Target, the putative AraC family transcriptional regulator from Enterobacterales (possibly one domain of it): MNNQSTFCSELINWIENNINERLHLDDIALKSGYSKWHLQRLFKNNTGISLGLFIKRRKLEFAYNDILTKKDTITEIALNYGFESLQGFTRAFTRRYQFPPSDIRKNRLRE
Starting design, a nanobody numbered sequentially along its chain: EVQLVESGGGVVQPGGSLRLSCVASRIIFRFNIMAWYRQTPGNQRDWLATINTENVSAYADSVKGRFTVSRDNAKNTVYLQMNSLRPEDTALYYCRDLTFDYWGQGTLVTVSS
Nothing here is measured: the structures are modelled, and each verdict on binding is a computed judgement, drawn from how a structure prediction model scored the interface.

Problem: The starting design is the first working design. In its CDR3, p.Leu98Trp/p.Asp101Gln swaps an aliphatic side chain for a large aromatic one and an acid for a neutral amide. How does the result rank?

Solution: It ranks worse, so the working design stays as it is. There, binder Leu98 packs against target Tyr97 and its backbone hydrogen-bonds to target Arg96, while binder Asp101 forms salt bridges with target Arg57 and Arg96. The edited design has no reliable modelled pose, so its new contacts can't be read. Losing the negative charge that faces two arginines probably hurts.

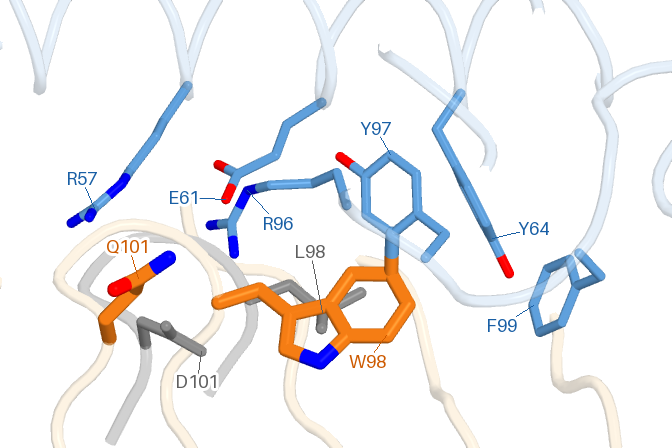
Close-up of p.Leu98Trp/p.Asp101Gln near target Arg57, Glu61, Tyr64, Arg96, Tyr97 and Phe99, with the old side chains gray, the new ones orange and the target's residues blue. Each close-up shows one of several predicted models, with close polar atoms joined by dashes; only those that persist from model to model count as bonds in the text.

Problem: The next edit is p.Ile51Ala/p.Tyr102Arg. It trims a greasy side chain in CDR2 and puts a long, positively charged one in place of an aromatic ring at the end of CDR3. Better or worse?

Solution: Worse, and neither edit is kept. Binder Ile51 only grazes target Tyr64, but the side chain of binder Tyr102 hydrogen-bonds to the backbone of target Thr47. The model does not settle on a pose for the edited pair. Arginine differs from tyrosine in both shape and charge, so that hydrogen bond may well be lost.

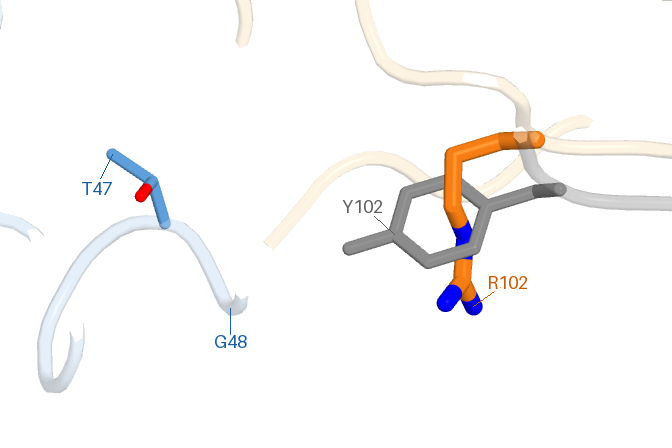
Close-up of p.Tyr102Arg beside target Thr47 and Gly48.

Problem: Now p.Ser57Trp/p.Thr99Ile places a bulky ring in CDR2 and exchanges a small polar side chain in CDR3 for a purely greasy one. Where does this design rank?

Solution: This one also ranks worse than the working design, which is retained. Binder Ser57 pairs backbone to backbone with target Leu109. Binder Thr99 packs on target Phe54 and Glu61, and hydrogen-bonds to Glu61 through both its backbone and its side chain. No trustworthy pose shows what replaces these contacts. Isoleucine has no hydroxyl, so the side-chain hydrogen bond to Glu61 cannot survive, which is a likely part of the cost.

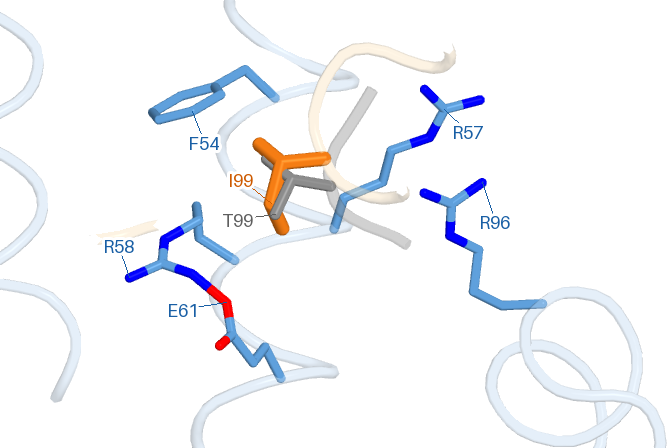
Close-up of p.Thr99Ile with target Phe54, Arg57, Arg58, Glu61 and Arg96.

Problem: Two CDR2 positions change in p.Asn52Thr/p.Ala58Asn. One amide becomes a smaller hydroxyl side chain, and one methyl group becomes an amide. What happens to the ranking?

Solution: The design ranks far better and becomes the working design, with both edits carried forward. Thr52 keeps the hydrogen bond to target Asn65, though its packing moves from target Leu68 to Asn65. Position 58 formerly packed on target Ile104; as asparagine it hydrogen-bonds to target Tyr64 and packs on Tyr64 and Leu68. Elsewhere, binder Asn32 gains a hydrogen bond to target Arg58, while binder Tyr37 loses one to the backbone of target Tyr97 and Ser57 loses its pairing with Leu109. The new polar contact with Tyr64 plausibly helps, but the two edits are not separated.

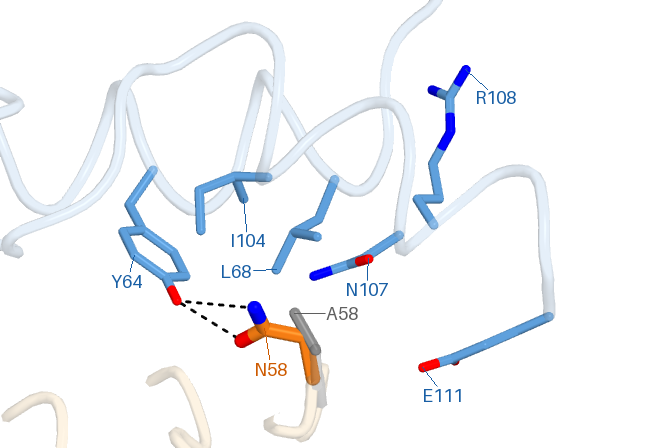
Close-up of p.Ala58Asn among target Tyr64, Leu68, Ile104, Asn107, Arg108 and Glu111.

Problem: In p.Tyr59Ile/p.Asp101Tyr, an aromatic residue at the end of CDR2 becomes aliphatic, and the CDR3 acid becomes aromatic. Does the new working design improve?

Solution: No, it ranks far worse, and both edits are dropped. Binder Tyr59 has only marginal contact with target Asn107 by this stage, whereas Asp101 still bridges target Arg57 and Arg96. The edited complex has no dependable pose. Tyrosine carries no negative charge to offer those arginines, which is the likelier source of trouble.

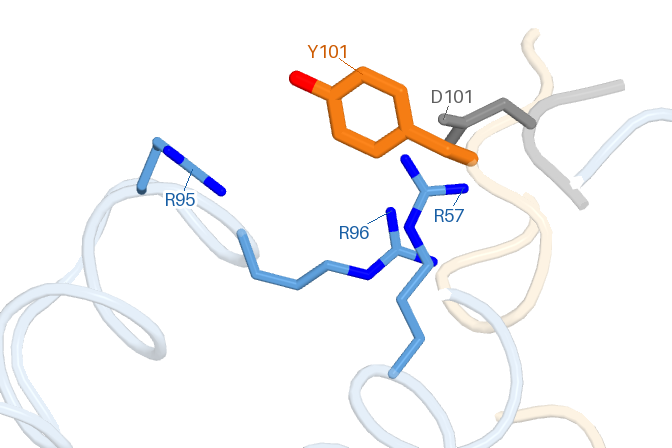
Close-up of p.Asp101Tyr near target Arg57, Arg95 and Arg96.

Problem: The edit p.Phe29Tyr/p.Val56Ala adds a hydroxyl to an aromatic ring in CDR1 and shortens an aliphatic side chain in CDR2. What is the verdict?

Solution: It ranks better, and both edits join the working design. The contacts don't explain why. Phe29 packed on target Ile12, yet Tyr29 holds no lasting contact in this model. Ala56 keeps the packing on target Leu68 but gives up Thr69. Binder Asp61 also loses its salt bridge with target Arg110, and Lys64 its packing on Glu111.

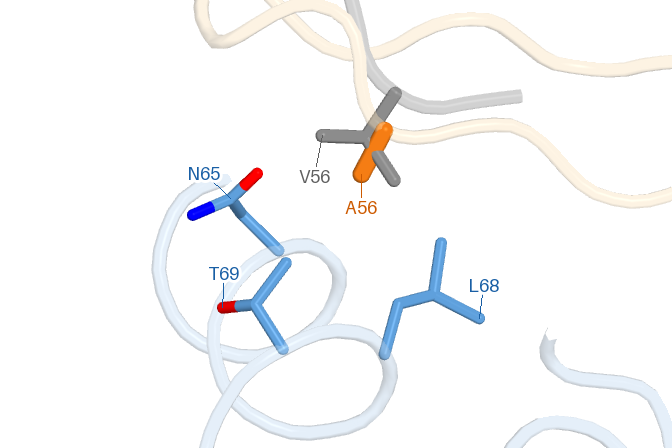
Close-up of p.Val56Ala with target Asn65, Leu68 and Thr69.

Problem: Two greasy side chains shrink in p.Ile33Gly/p.Phe100Ser, one in CDR1 and one in CDR3. How far does the ranking move, and which way?

Solution: The design ranks far worse, leaving the working design unchanged. Ile33 packs on target Glu61 and Tyr64; Gly33 offers only a backbone hydrogen bond to Glu61. Phe100 packs on target Thr47, Ile49 and Phe54, but Ser100 merely brushes Ile49 and Arg57. New hydrogen bonds from binder Thr53 to Glu61 don't make up for this. A small polar serine probably cannot fill the greasy site that phenylalanine occupies.

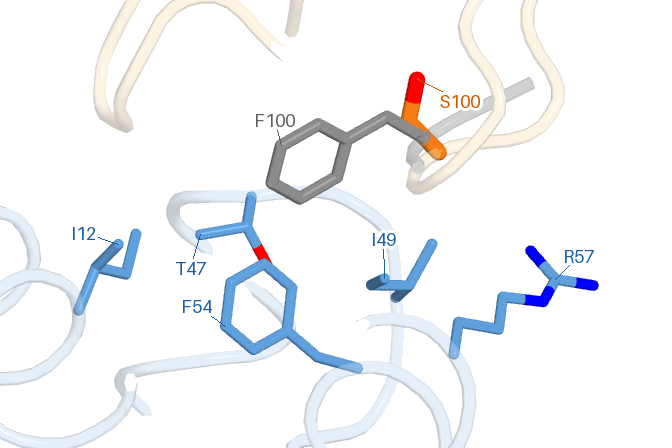
Close-up of p.Phe100Ser with target Ile12, Thr47, Ile49, Phe54 and Arg57.

Problem: Consider p.Ser57Lys/p.Phe100Met, which brings a positive charge to CDR2 and a flexible, non-aromatic greasy side chain to CDR3. Better, worse or level?

Solution: Far worse, so the working design holds its place. Lys57 does gain a salt bridge with target Glu111, and Met100 touches the same Thr47, Ile49 and Phe54 as phenylalanine did. The visible losses lie elsewhere: binder Asn58 no longer contacts target Tyr64, and Asp101 loses its salt bridge with Arg57. Those lost polar contacts may outweigh the one gained, though which edit disturbs them is unclear.

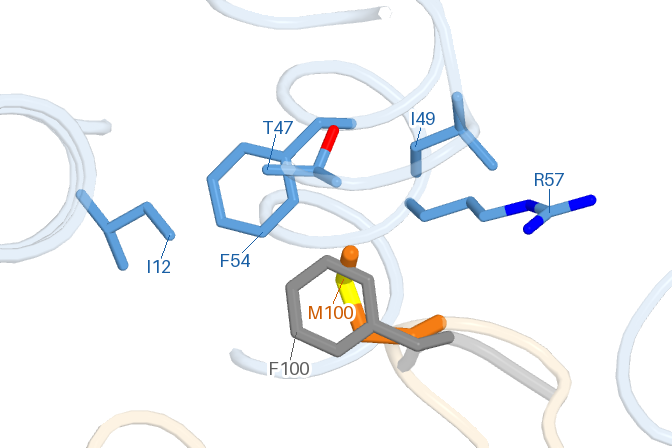
Close-up of p.Phe100Met with target Ile12, Thr47, Ile49, Phe54 and Arg57.

Problem: With p.Ala56Trp/p.Asp101Trp, tryptophan replaces both a methyl side chain in CDR2 and the acid in CDR3. Where does the design land?

Solution: It ranks far worse than the working design and is set aside. Ala56 packs lightly on target Leu68, and Asp101 pairs with Arg57 and Arg96. The model offers no firm pose for the double edit. Tryptophan is uncharged, so the salt bridges at position 101 must go, and that probably contributes.

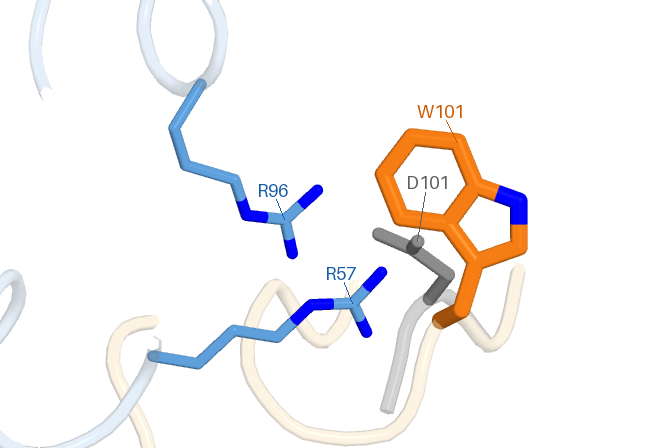
Close-up of p.Asp101Trp, laid onto the earlier design's pose, near target Arg57 and Arg96.

Problem: A large aromatic residue enters CDR2 and a leucine changes to its branched isomer in CDR3, written p.Ala56Tyr/p.Leu98Ile. What does the ranking say?

Solution: Far worse, and neither edit goes forward. Tyr56 packs on target Leu68 and also reaches Thr69. Ile98 keeps the backbone hydrogen bond to Arg96 but loses the packing on Tyr97. Meanwhile binder Thr50 loses both its hydrogen bond to and its packing on target Tyr64, and Thr52 no longer packs on Asn65. The larger side chain at 56 perhaps disturbs its CDR2 neighbors.

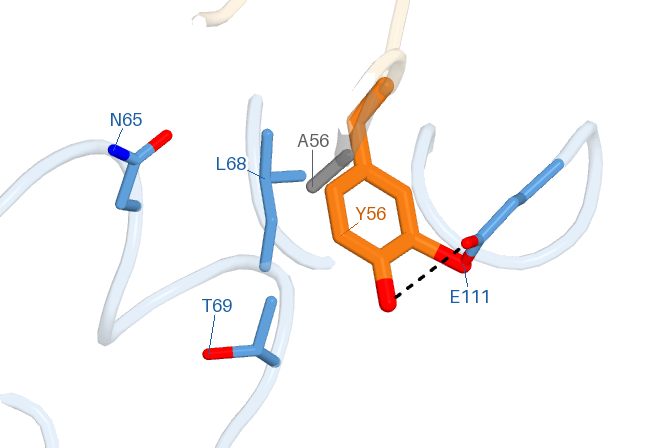
Close-up of p.Ala56Tyr with target Asn65, Leu68, Thr69 and Glu111.

Problem: Both edits of p.Tyr29Thr/p.Ile33Lys fall in CDR1: an aromatic ring gives way to a small polar group, and a greasy side chain to a charged one. Does the loop tolerate them?

Solution: The prediction says not, since the design ranks far worse and the working design remains. Tyr29 has no stable contact to lose in the current model, but Ile33 packs on target Glu61 and Tyr64. The pose of the edited version is too uncertain to interpret. Lysine could in principle attract Glu61, so its charge alone doesn't account for the result; losing the greasy contact may matter more.

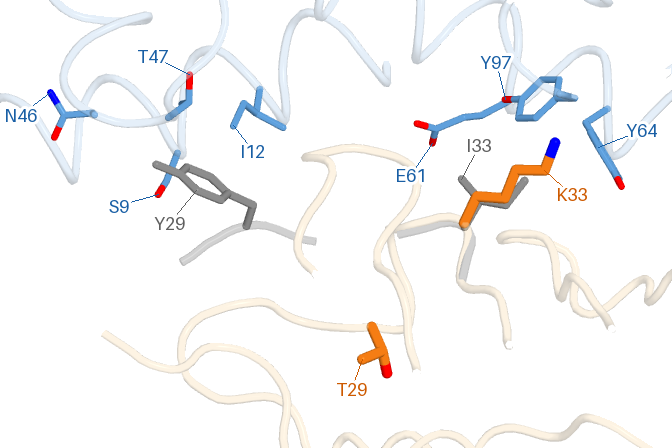
Close-up of p.Tyr29Thr/p.Ile33Lys, laid onto the earlier design's pose, with target Ser9, Ile12, Asn46, Thr47, Glu61, Tyr64 and Tyr97.

Problem: In p.Ile28Ser/p.Arg96Asp, a greasy CDR1 residue turns polar and a CDR3 residue switches from positive to negative. How does that rank?

Solution: Far worse again, with no change to the working design. The contacts leave this unexplained. Residue 28 skims target Ser9 before and after. Binder Arg96 sits near target Arg96, an apparent clash of like charges, yet Asp96 finds no lasting partner. Binder Asp61 even gains a salt bridge with Arg110. Relieving an apparent repulsion is therefore no guarantee of a better rank.

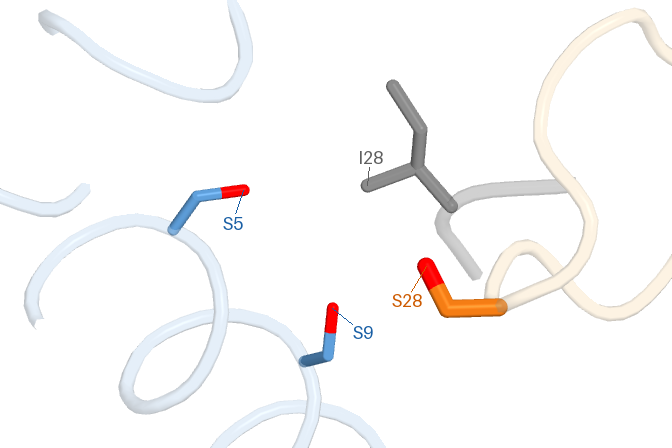
Close-up of p.Ile28Ser with target Ser5 and Ser9.

Problem: The edit p.Tyr29Leu/p.Phe100Trp trades an aromatic ring for an aliphatic side chain in CDR1 and enlarges the ring in CDR3. Is bigger better here?

Solution: Not by this prediction: the design ranks far worse and is discarded. Residue 29 has no steady contact in either version. Trp100 keeps target Thr47, Ile49 and Phe54 and adds Ile12, while binder Thr99 loses its packing on Phe54. The larger ring may crowd its neighbors, but the contacts alone do not prove it.

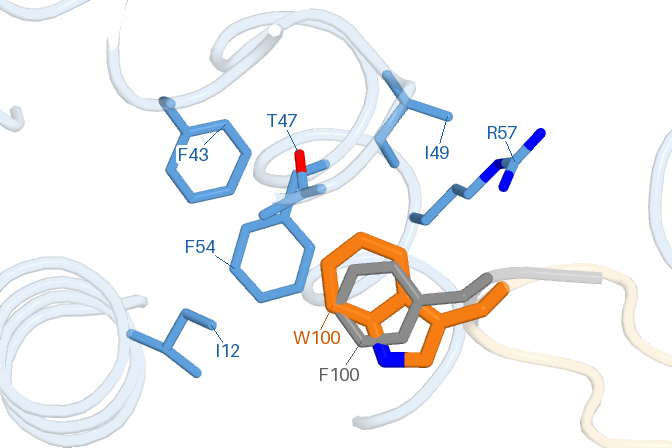
Close-up of p.Phe100Trp with target Ile12, Phe43, Thr47, Ile49, Phe54 and Arg57.

Problem: Next comes p.Arg30Lys/p.Asp101Tyr, one positive side chain for another in CDR1 and a ring for the acid in CDR3. What changes?

Solution: The ranking drops far below the working design, which stands. Arg30 has only a glancing contact with target Asn13, so little is visibly at stake there. Asp101 again holds Arg57 and Arg96, and no clear pose emerges without it. The missing negative charge is the simpler explanation, though the two edits are not separated.

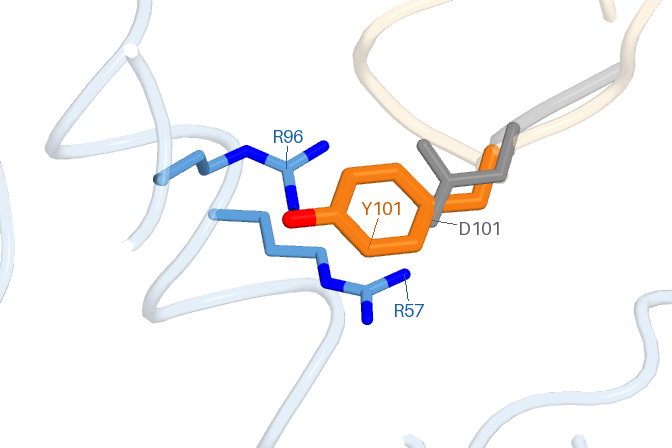
Close-up of p.Asp101Tyr near target Arg57 and Arg96.

Problem: Charge leaves two positions in p.Arg30Gly/p.Glu54Gln: CDR1 loses a whole side chain, and CDR2 trades an acid for its amide. Which way does the ranking go?

Solution: The design ranks better and becomes the working design, keeping both edits. Gly30 makes no steady contact. Gln54 still packs on target Asn65 and now hydrogen-bonds to it as well. Binder Ile28 gains packing on target Met1, and Tyr29 on Cys8 and Ser9, while Thr99 loses packing on Glu61 and Phe100 on Thr47. The added hydrogen bond between amides plausibly helps, but the pair can't be credited separately.

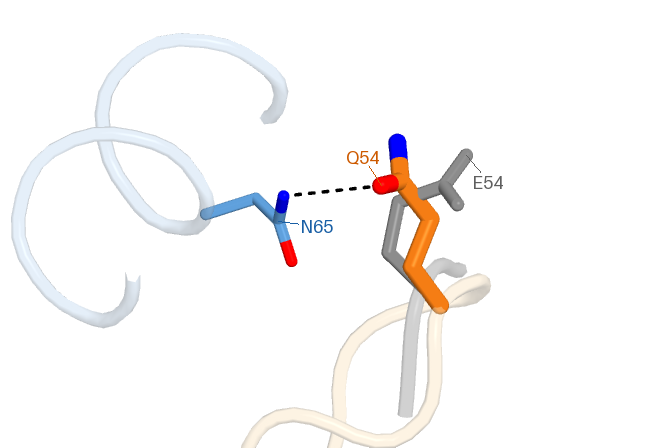
Close-up of p.Glu54Gln beside target Asn65.

Problem: Finally, p.Ala56Trp/p.Thr99Leu brings a large ring to CDR2 and a greasy side chain to CDR3. Does the working design give way?

Solution: It does not; the edited design ranks far worse. Trp56 still packs on target Leu68. Leu99 keeps Phe54 and the backbone hydrogen bond to Arg57, and packs on Arg58, but the side-chain hydrogen bonds to Arg58 and Glu61 vanish. Hydrogen bonds from binder Asn32 to Arg58 and from Thr50 to Tyr64 disappear too. Leucine cannot hydrogen-bond through its side chain, which likely explains part of the drop.

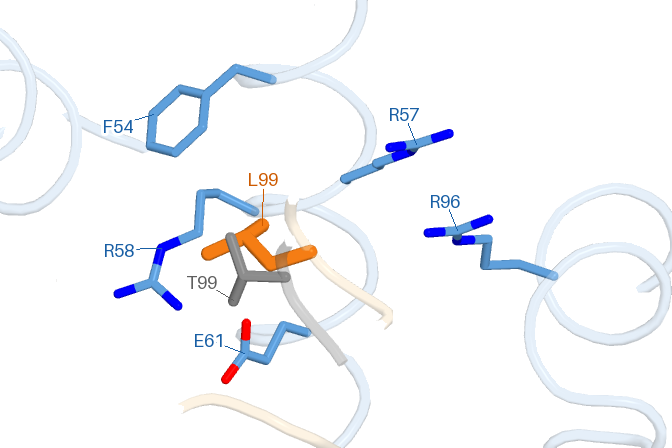
Close-up of p.Thr99Leu with target Phe54, Arg57, Arg58, Glu61 and Arg96.

The best design overall is therefore the one carrying p.Phe29Tyr/p.Arg30Gly/p.Asn52Thr/p.Glu54Gln/p.Val56Ala/p.Ala58Asn, which ranks far better than the start: EVQLVESGGGVVQPGGSLRLSCVASRIIYGFNIMAWYRQTPGNQRDWLATITTQNASNYADSVKGRFTVSRDNAKNTVYLQMNSLRPEDTALYYCRDLTFDYWGQGTLVTVSS

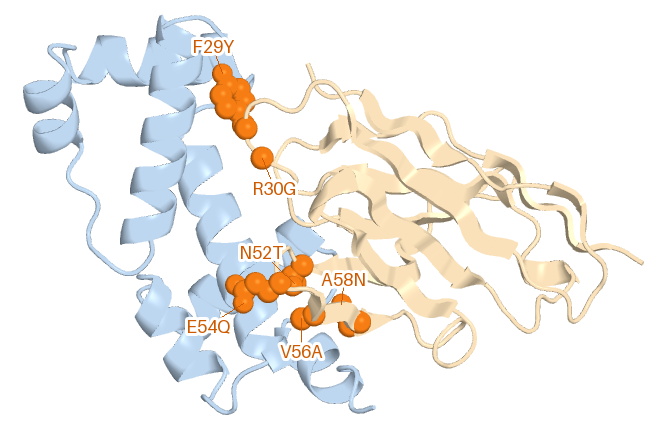
The whole final complex, with the target pale blue, the binder pale orange and the side chains that differ from the start shown as orange spheres.

Problem: What does this target want from a binder?

Solution: The predictions favor a CDR3 that keeps an acid at 101, facing target Arg57 and Arg96; glutamine, tyrosine and tryptophan all accompany worse ranks. They favor phenylalanine at 100, against Ile49 and Phe54, over serine, methionine or tryptophan. Position 99 suits threonine, small and able to hydrogen-bond to Arg58 and Glu61, rather than isoleucine or leucine. Leu98 and Arg96 are also best left alone, though the reason at 96 is unclear.

In CDR2, small or polar side chains fare best: Thr52 and Gln54 at target Asn65, Asn58 at Tyr64, and a small alanine at 56 by Leu68, where tyrosine and tryptophan go with far worse ranks. In CDR1, Ile33 supplies greasy packing on Glu61 and Tyr64 that glycine and lysine do not replace. Tyr29 packs on Cys8, Ser9, Ile12, Asn46 and Thr47 in the final model, and glycine is accepted at 30.

What to avoid, then, is removing the acid at 101, making 99 purely greasy, or adding bulk at 56. Every edit was tested in a pair, so these lessons are firmest where several different partners point the same way, as at 56, 100 and 101, and more tentative elsewhere.